A tyrosine on a strand of nitrite reductase, our target, offers a binder both an aromatic ring to lean on and a backbone to hydrogen-bond with. The binder here is a nanobody. All structures are predicted, and all binding changes are computed from them rather than measured.

Target: MEWLALGSIEEIPALGGRYVDTPQGQIAILRNENDEIFAVSNRCPHRGGPLSEGFVSGKIVFCPLHNWQIDLEKGEAMAPDHGCVKTFPVKIEDQQVWLGLVGVTP

Starting nanobody: AVQLQASGGGFVQPGGSLRLSCAASGFTSDYGAMNWFRQAPGKEREFVSEIGGLGGNTYYADSVKGRFTISRDNSKNTVYLQMNSLRAEDTATYYCAKLPLFRGGGGEPKYWGQGTQVTVSS

Modelled complex:
């Protein structure tokens, strides 16, 4: 697995995110209130809304277009909605965010 | 040291063509997006075009759509701007710029090249 150094966690807004362009497509890098970092494909399952612009709380991102709730650990829309997104490995070492370039579809 | 080297500017008649090049060196990753901006005397710098990392999507300002084409040669770490059907209003200093890996914050490009002058005049 290839790991890409992205940058400092401080570059990612709490309760929100940024995105990166990669060979695996555009990936949202999301940060919650506890500084946990999640990486998912930057397209909401419903209409492709950019998840990097969504509100992040706990392990959930709220899609900016229709406020769908996406489970960031499972890569799935929460009921009553449906659909999935790829998730990507993330690790933080010495405040540096690393992205694994192998996505996982549930 | 990080460097962006823009070249290919010159004098051209209206309706003519020029091809700008931006060679990048000193970067640890070639995934980042690259932009072209331009600035005419007395005006604010304006966005011209963007190409995403690794053959990503292209974007154009409305004023240049259909006339300008951005492309990328990752083997040479170089971005090009093909400018066709040039008009007097395209006269400006053209700058290439590289965006940080983290996108979506609305911030300015982090690294800027030296400009190259394009002058469209009869």
């Amino acid at each position: 697995m290839e790991w890409l150094a992205l940058g400092s966690i401080e570059e990612i807004p709490a309760l929100g995110g940024r995105y990166v362009d990669t060979p695996q497509g555009q990936i949202a890098i999301l940060r919650n209130e506890n500084d946990e970092i999640f990486a998912v494909s930057n397209r909401c399952p419903h209409r492709g809304g950019p998840l990097s612009e969504g509100f992040v709380s706990g392990k959930i991102v709220f899609c900016p277009l229709h406020n769908w709730q996406i489970d960031l650990e499972k890569g799935e829309a929460m009921a009553p909605d449906h659909g999935c997104v790829k998730t990507f490995p993330v690790k933080i070492e010495d405040q540096q965010v690393w992205l694994g370039l192998v996505g996982v579809t549930p | 040291a990080v460097q962006l080297q823009a070249s290919g500017g010159g004098f051209v008649q209206p309706g003519g063509s020029l091809r700008l090049s931006c060679a990048a060196s000193g970067f640890t990753s070639d995934y980042g997006a690259m932009n072209w901006f331009r600035q005419a005397p007395g005006k604010e710098r304006e966005f011209v075009s963007e190409i995403g990392g690794l053959g990503g999507n292209t974007y154009y300002a409305d004023s240049v759509k259909g006339r300008f084409t951005i492309s990328r040669d990752n083997s040479k770490n170089t971005v090009y701007l093909q400018m066709n059907s040039l008009r007097a209003e395209d006269t400006a200093t053209y700058y290439c710029a590289k965006l940080p890996l983290f996108r979506g914050g609305g911030g300015e490009p982090k690294y800027w090249g030296q400009g190259t002058q394009v002058t469209v005049s009869s």

Numbering is sequential along each chain, not by an antibody scheme. Initially, the nanobody's CDR3 loop sets Arg103 against that tyrosine, target Tyr19, and Phe102 in a largely hydrophobic patch nearby.

## Round 1: Gly105 to Lys

Gly105 to Lys modifies CDR3, and predicted affinity rises. Glycine only grazes target Arg18, whereas lysine lies against target Glu53, plausibly helped by their opposite charges. The pose also shifts, bringing binder Glu50 near the like-charged target Asp21. This becomes the running best.

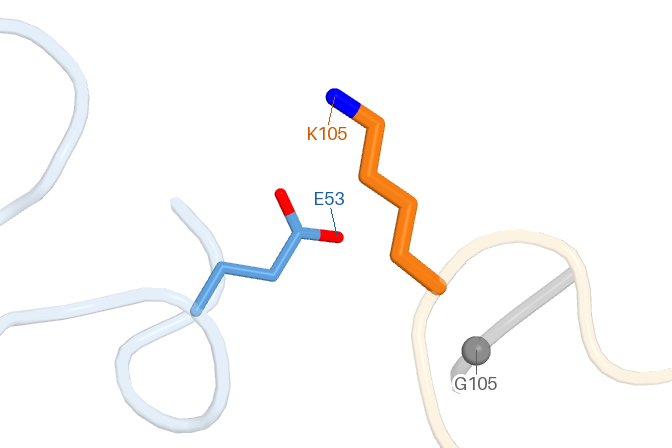
Gly105 to Lys beside target Glu53, with the old binder overlaid on the new pose (old residue gray, new orange, target blue). Throughout, dashed lines are the polar contacts of just the one model drawn; the text goes by what most predictions agree on, which may be fewer bonds.

## Round 2: Leu54 to Gly

Carrying Leu54 to Gly in CDR2, the binder is predicted to underperform the running best. Leucine rests on target Thr22, while glycine hardly reaches Thr22 or Pro23. A new hydrogen bond from binder Tyr31 to target Glu2 apparently cannot compensate.

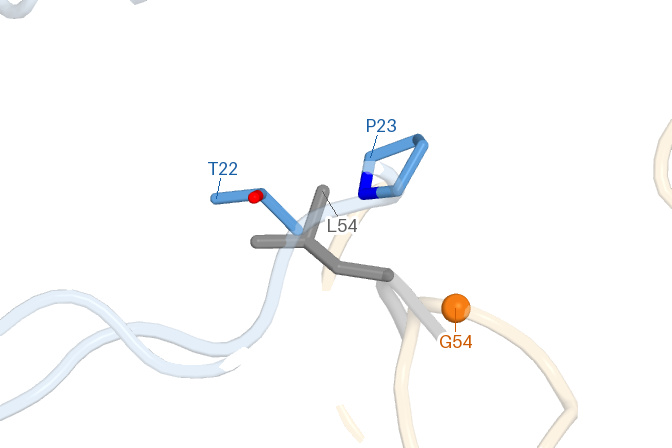
Leu54 to Gly near target Thr22 and Pro23, with the old binder overlaid on the new pose.

## Round 3: Gly104 to Leu

Modeled here is Gly104 to Leu in CDR3, which appears to impair binding severely. Glycine skims target Arg18 and Tyr19. The variant cannot be placed reliably, so the cause is unclear.

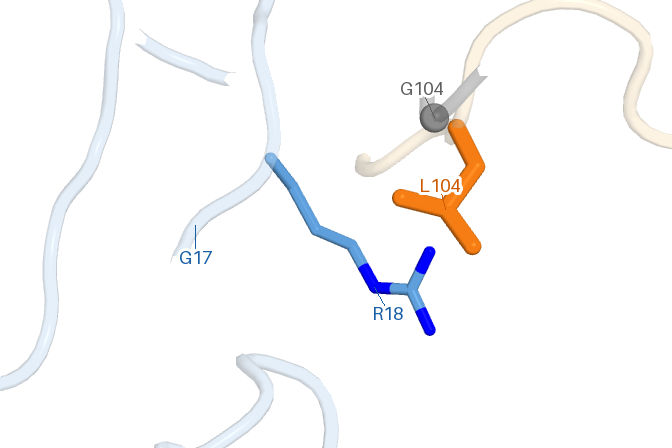
Gly104 to Leu near target Gly17 and Arg18.

## Round 4: Gly55 to Tyr, Phe102 to Asp

The variant with Gly55 to Tyr and Phe102 to Asp is predicted to be much the weaker binder. Gly55 in CDR2 brushes target Pro23, while Phe102 nestles among target Leu6, Ile12, Val20 and Ile29. Burying a carboxylate there is probably costly, but the pose is uncertain and neither mutation is isolated.

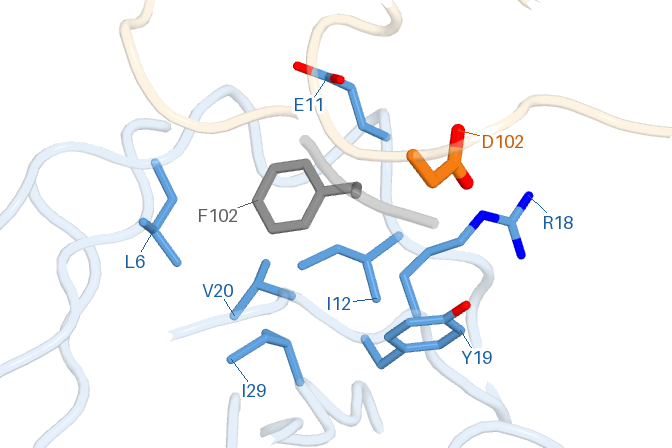
Phe102 to Asp, overlaid on the earlier pose, among target Leu6, Ile12, Val20 and Ile29.

## Round 5: Tyr31 to Val, Phe102 to Tyr

For Tyr31 to Val with Phe102 to Tyr, the computed call is unfavorable. No dependable pose emerges. Valine may lose Tyr31's reach from CDR1 to target Leu4, or the added hydroxyl may suit the hydrophobic patch poorly.

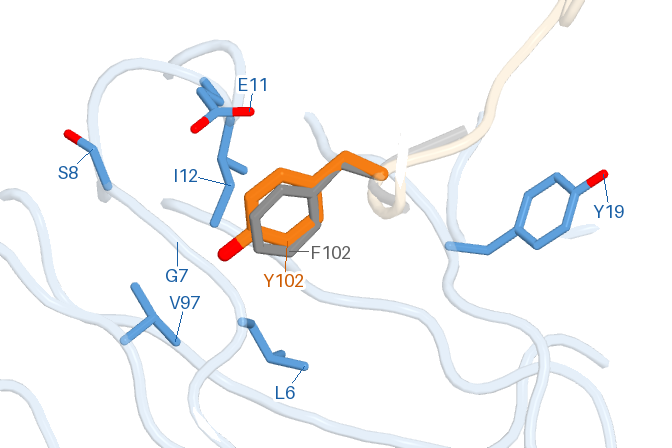
Phe102 to Tyr near target Leu6, Glu11, Ile12 and Val97.

## Round 6: Arg103 to Val

In predicted binding, the Arg103 to Val variant is badly impaired. Arginine lies along target Tyr19 and bonds to it backbone to backbone. Short, branched valine may support that arrangement poorly, though its placement is unresolved.

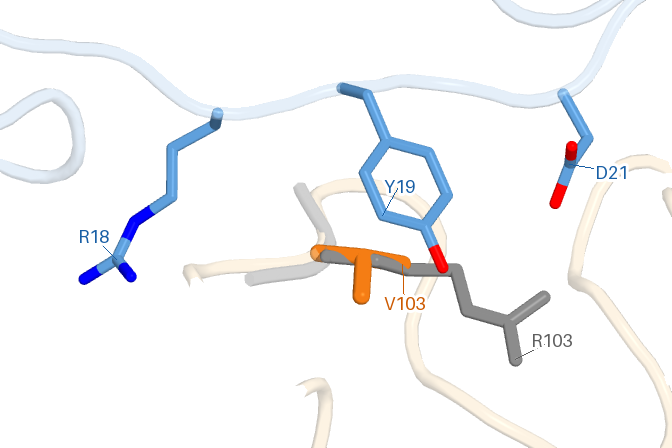
Arg103 to Val near target Arg18, Tyr19 and Asp21.

## Round 7: Lys105 to Leu

With Lys105 to Leu, predicted affinity falls sharply. The variant has no trustworthy pose, but leucine's lack of charge suggests that target Glu53 favors a positive partner over plain hydrocarbon.

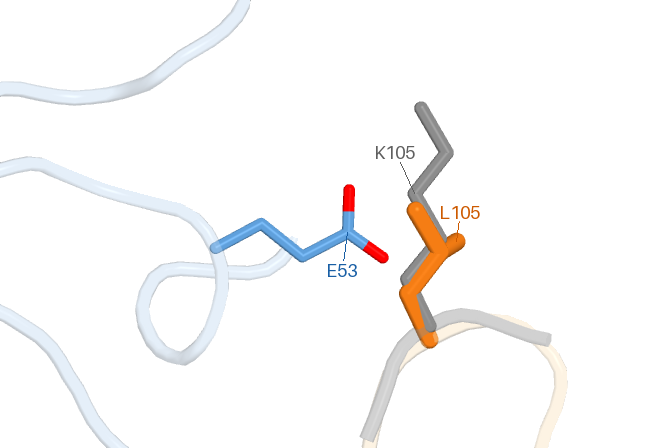
Lys105 to Leu beside target Glu53.

## Round 8: Leu54 to Pro, Arg103 to Ser

The binder carrying Leu54 to Pro and Arg103 to Ser trails the running best by a wide predicted margin. The side chains meeting target Thr22 and Tyr19 both change, and the model settles on no clear pose. Proline could also distort CDR2, but this round cannot separate the effects.

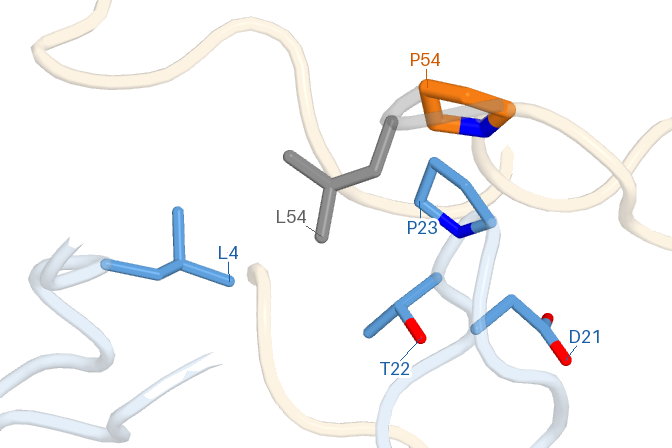
Leu54 to Pro near target Leu4, Thr22 and Pro23.

## Round 9: Arg103 to Gln

Arg103 to Gln, as modeled, appears to weaken binding greatly. Glutamine is polar but shorter and neutral, so arginine's reach along target Tyr19 or its charge may matter. No reliable structure is available to check.

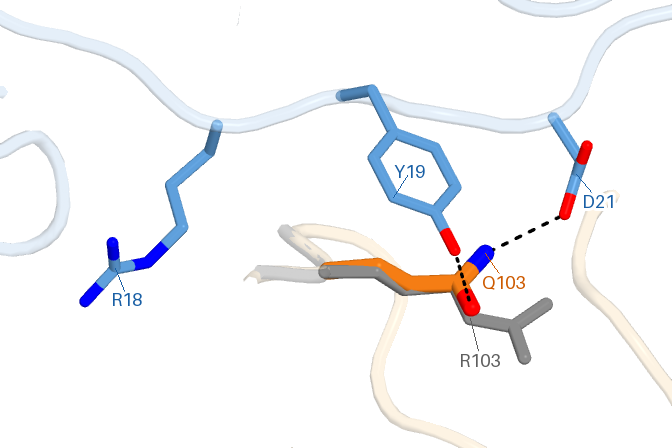
Arg103 to Gln near target Arg18, Tyr19 and Asp21.

## Round 10: Arg103 to Ser

Built from the running best, the Arg103 to Ser variant is a far weaker predicted binder, again without a convincing pose. Serine presumably covers little of target Tyr19. This mutation alone could account for round 8, leaving proline's effect unknown.

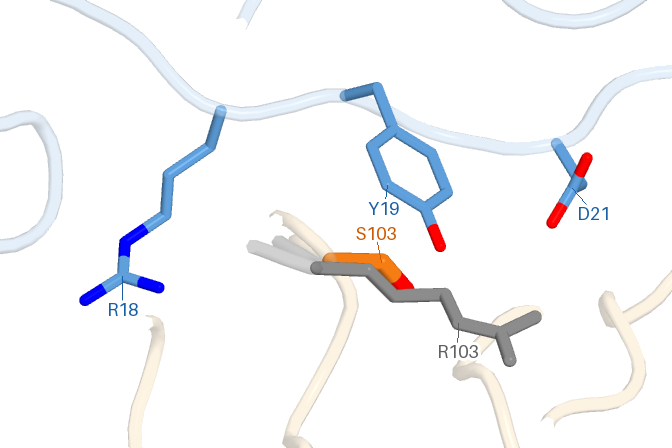
Arg103 to Ser near target Arg18, Tyr19 and Asp21.

## Round 11: Glu50 to Arg

The computed verdict on Glu50 to Arg in CDR2 is strongly unfavorable. Reversing a negative charge near target Asp21 looks sensible on paper, yet the variant cannot be positioned with confidence. The contacts do not explain this.

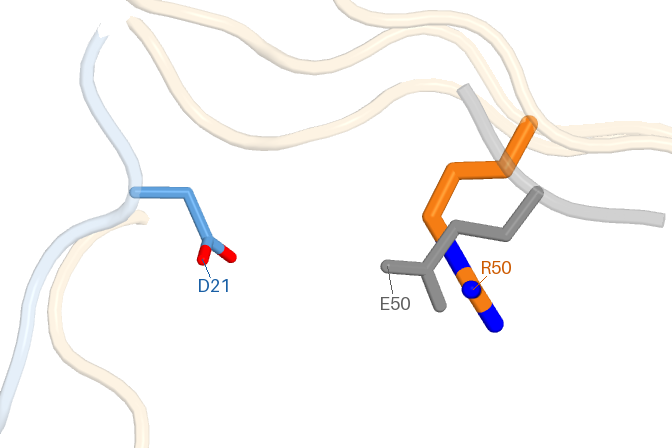
Glu50 to Arg beside target Asp21.

## Round 12: Leu101 to Ile

With Leu101 to Ile in CDR3, predicted binding is improved. Both isomers contact target Leu6 and Val20, so the benefit may be indirect, with isoleucine's branching adjusting its neighbors. Binder Tyr31 now reaches target Ala5 and Leu6, and binder Phe102 reaches target Val97. Ile101 joins Lys105 in the running best.

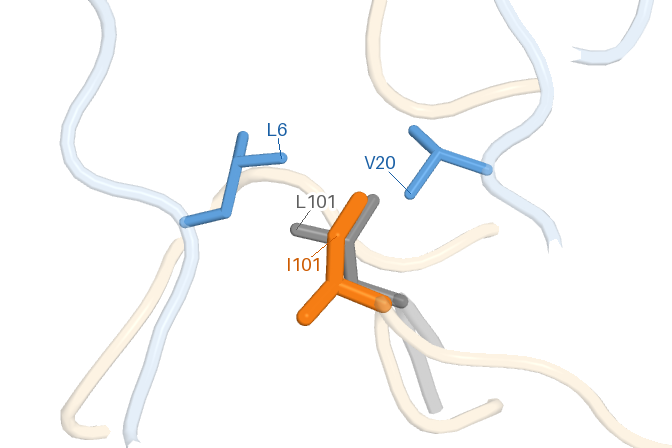
Leu101 to Ile against target Leu6 and Val20.

## Round 13: Gly104 to Asn

After Gly104 to Asn, predicted affinity holds roughly steady. Asparagine meets target Arg18 more fully than glycine does, but hydrogen bonds disappear from binder Asn57 to the target's Thr22 backbone and from binder Tyr59 to target Asp21. These changes may cancel, and the mutation is not kept.

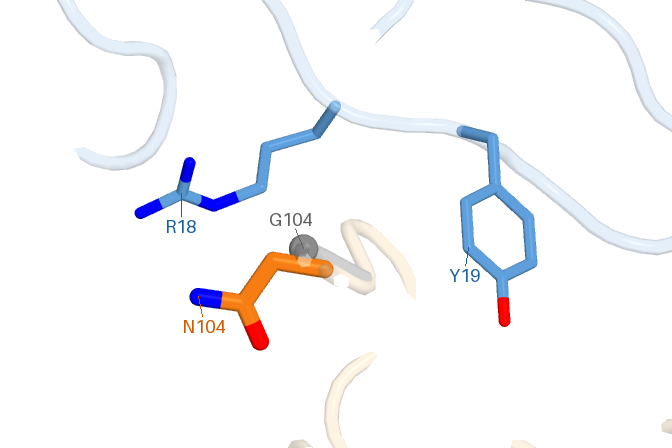
Gly104 to Asn near target Arg18 and Tyr19.

## Round 14: Gly55 to Thr, Gly104 to Trp

Carrying Gly55 to Thr and Gly104 to Trp, the binder is predicted to outperform the running best by far. Where the glycines made little contact, threonine fits against target Asp21 and Thr22, and tryptophan against target Arg18, a good chemical partner for an aromatic ring. Binder Arg103 also regains a salt bridge to target Asp21 that the starting design has.

These gains seem to outweigh losing the same hydrogen bonds as in round 13, plus binder Tyr31's contact with target Ala5. Both mutations carry forward, and neither can take sole credit.

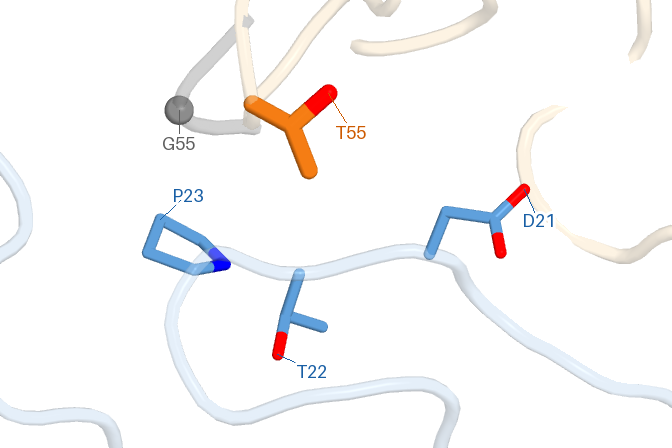
Gly55 to Thr near target Asp21, Thr22 and Pro23.

## Round 15: Phe102 to Trp, Arg103 to Leu

Modeled together, Phe102 to Trp and Arg103 to Leu appear to impair binding. Tryptophan adds a hydrogen bond to the target's Ser8 backbone but loses target Val20. Leucine retains the interactions with target Tyr19 but cannot form the salt bridge to Asp21. Either loss could be responsible, despite new contacts such as binder Trp104 with target Glu53.

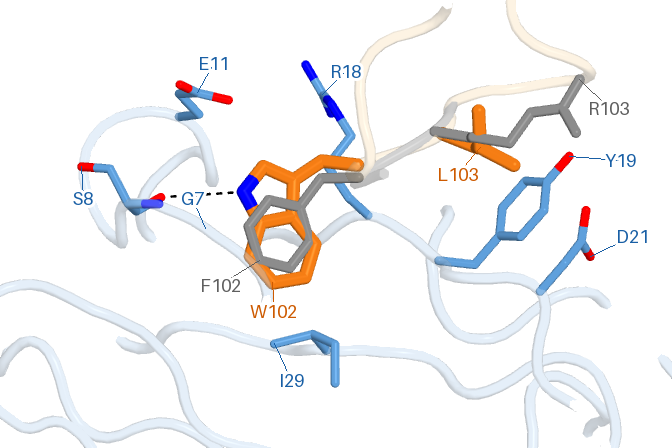
Phe102 to Trp and Arg103 to Leu near target Ser8, Tyr19, Asp21 and Ile29.

## Round 16: Ile101 to Asn, Phe102 to Val

The variant combining Ile101 to Asn and Phe102 to Val is the weaker predicted binder. Asparagine hydrogen-bonds to the target backbone at Ala5 and Leu6 but gives up Val20. Valine reaches only target Leu6 and Arg18, and binder Lys105 leaves target Glu53. The new polar bonds probably cannot repay the lost packing.

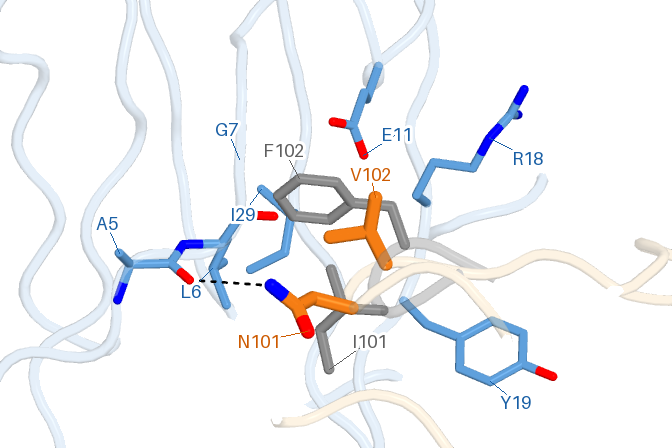
Ile101 to Asn and Phe102 to Val near target Ala5, Leu6 and Arg18.

## Round 17: Arg103 to Ala

Arg103 to Ala receives an unfavorable computed call. Alanine preserves the backbone bond and contact with target Tyr19, so the missing salt bridge to target Asp21 is the likely cost. The drop is milder than for earlier single replacements here, perhaps because the improved background holds the pose.

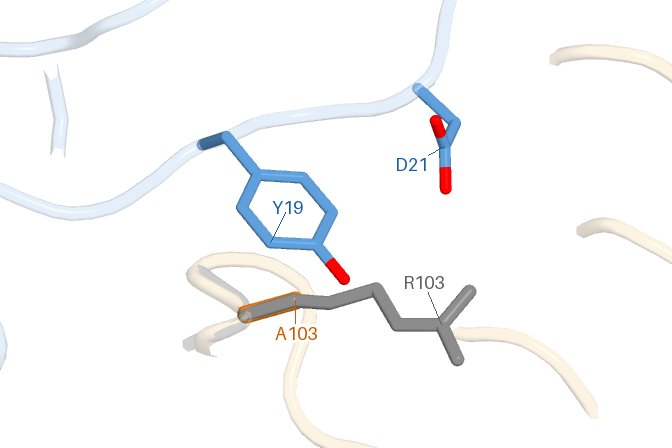
Arg103 to Ala near target Tyr19 and Asp21.

## Round 18: Tyr31 to Phe, Phe102 to Asn

With Tyr31 to Phe and Phe102 to Asn, predicted binding is heavily impaired, and the pose is uncertain. Binder position 31 keeps a ring that could meet target Leu4 and Leu6. A small polar residue in the hydrophobic patch is therefore the likelier cause, though it is not isolated.

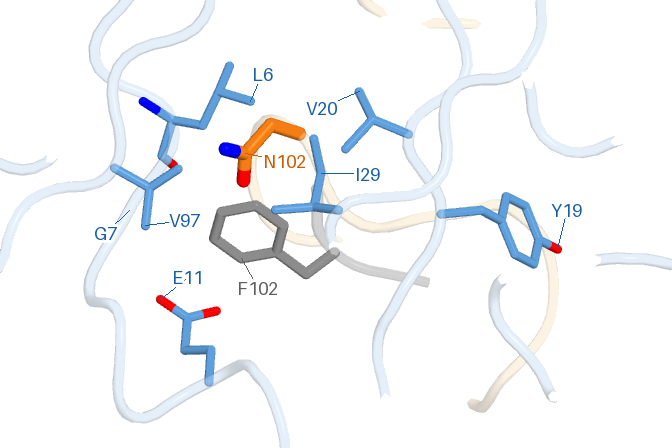
Phe102 to Asn, overlaid on the earlier pose, among target Leu6, Val20, Ile29 and Val97.

## What the target wants

The overall best comes from round 14. It carries Gly55 to Thr, Leu101 to Ile, Gly104 to Trp and Gly105 to Lys, has a confidently modeled interface, and is predicted to bind far better than the start.

Final nanobody: AVQLQASGGGFVQPGGSLRLSCAASGFTSDYGAMNWFRQAPGKEREFVSEIGGLTGNTYYADSVKGRFTISRDNSKNTVYLQMNSLRAEDTATYYCAKLPIFRWKGGEPKYWGQGTQVTVSS

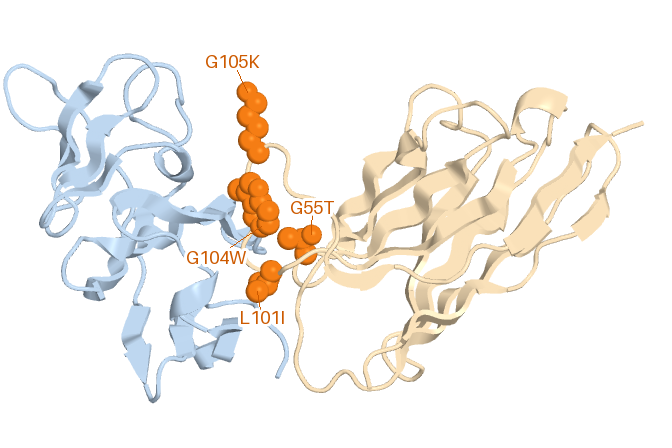
The final complex, with the target pale blue, the binder pale orange and side chains differing from the start as orange spheres.

The predictions favor an interface carried by CDR3. Hydrophobic Ile101 and Phe102 cover the patch around target Leu6 and Val20, while positive Arg103 and Lys105 face target Asp21 and Glu53, with Arg103 also holding target Tyr19. Aromatic Trp104 and small, polar Thr55 are favored as a pair, and binder Tyr31 and Leu54 add packing around target Leu4.

They argue against removing the positive side chains at binder positions 103 and 105, trimming 54 to glycine, or placing leucine at 104 or arginine at 50. Phe102 also looks worth keeping: every variant replacing it fares worse, although each carries a second mutation.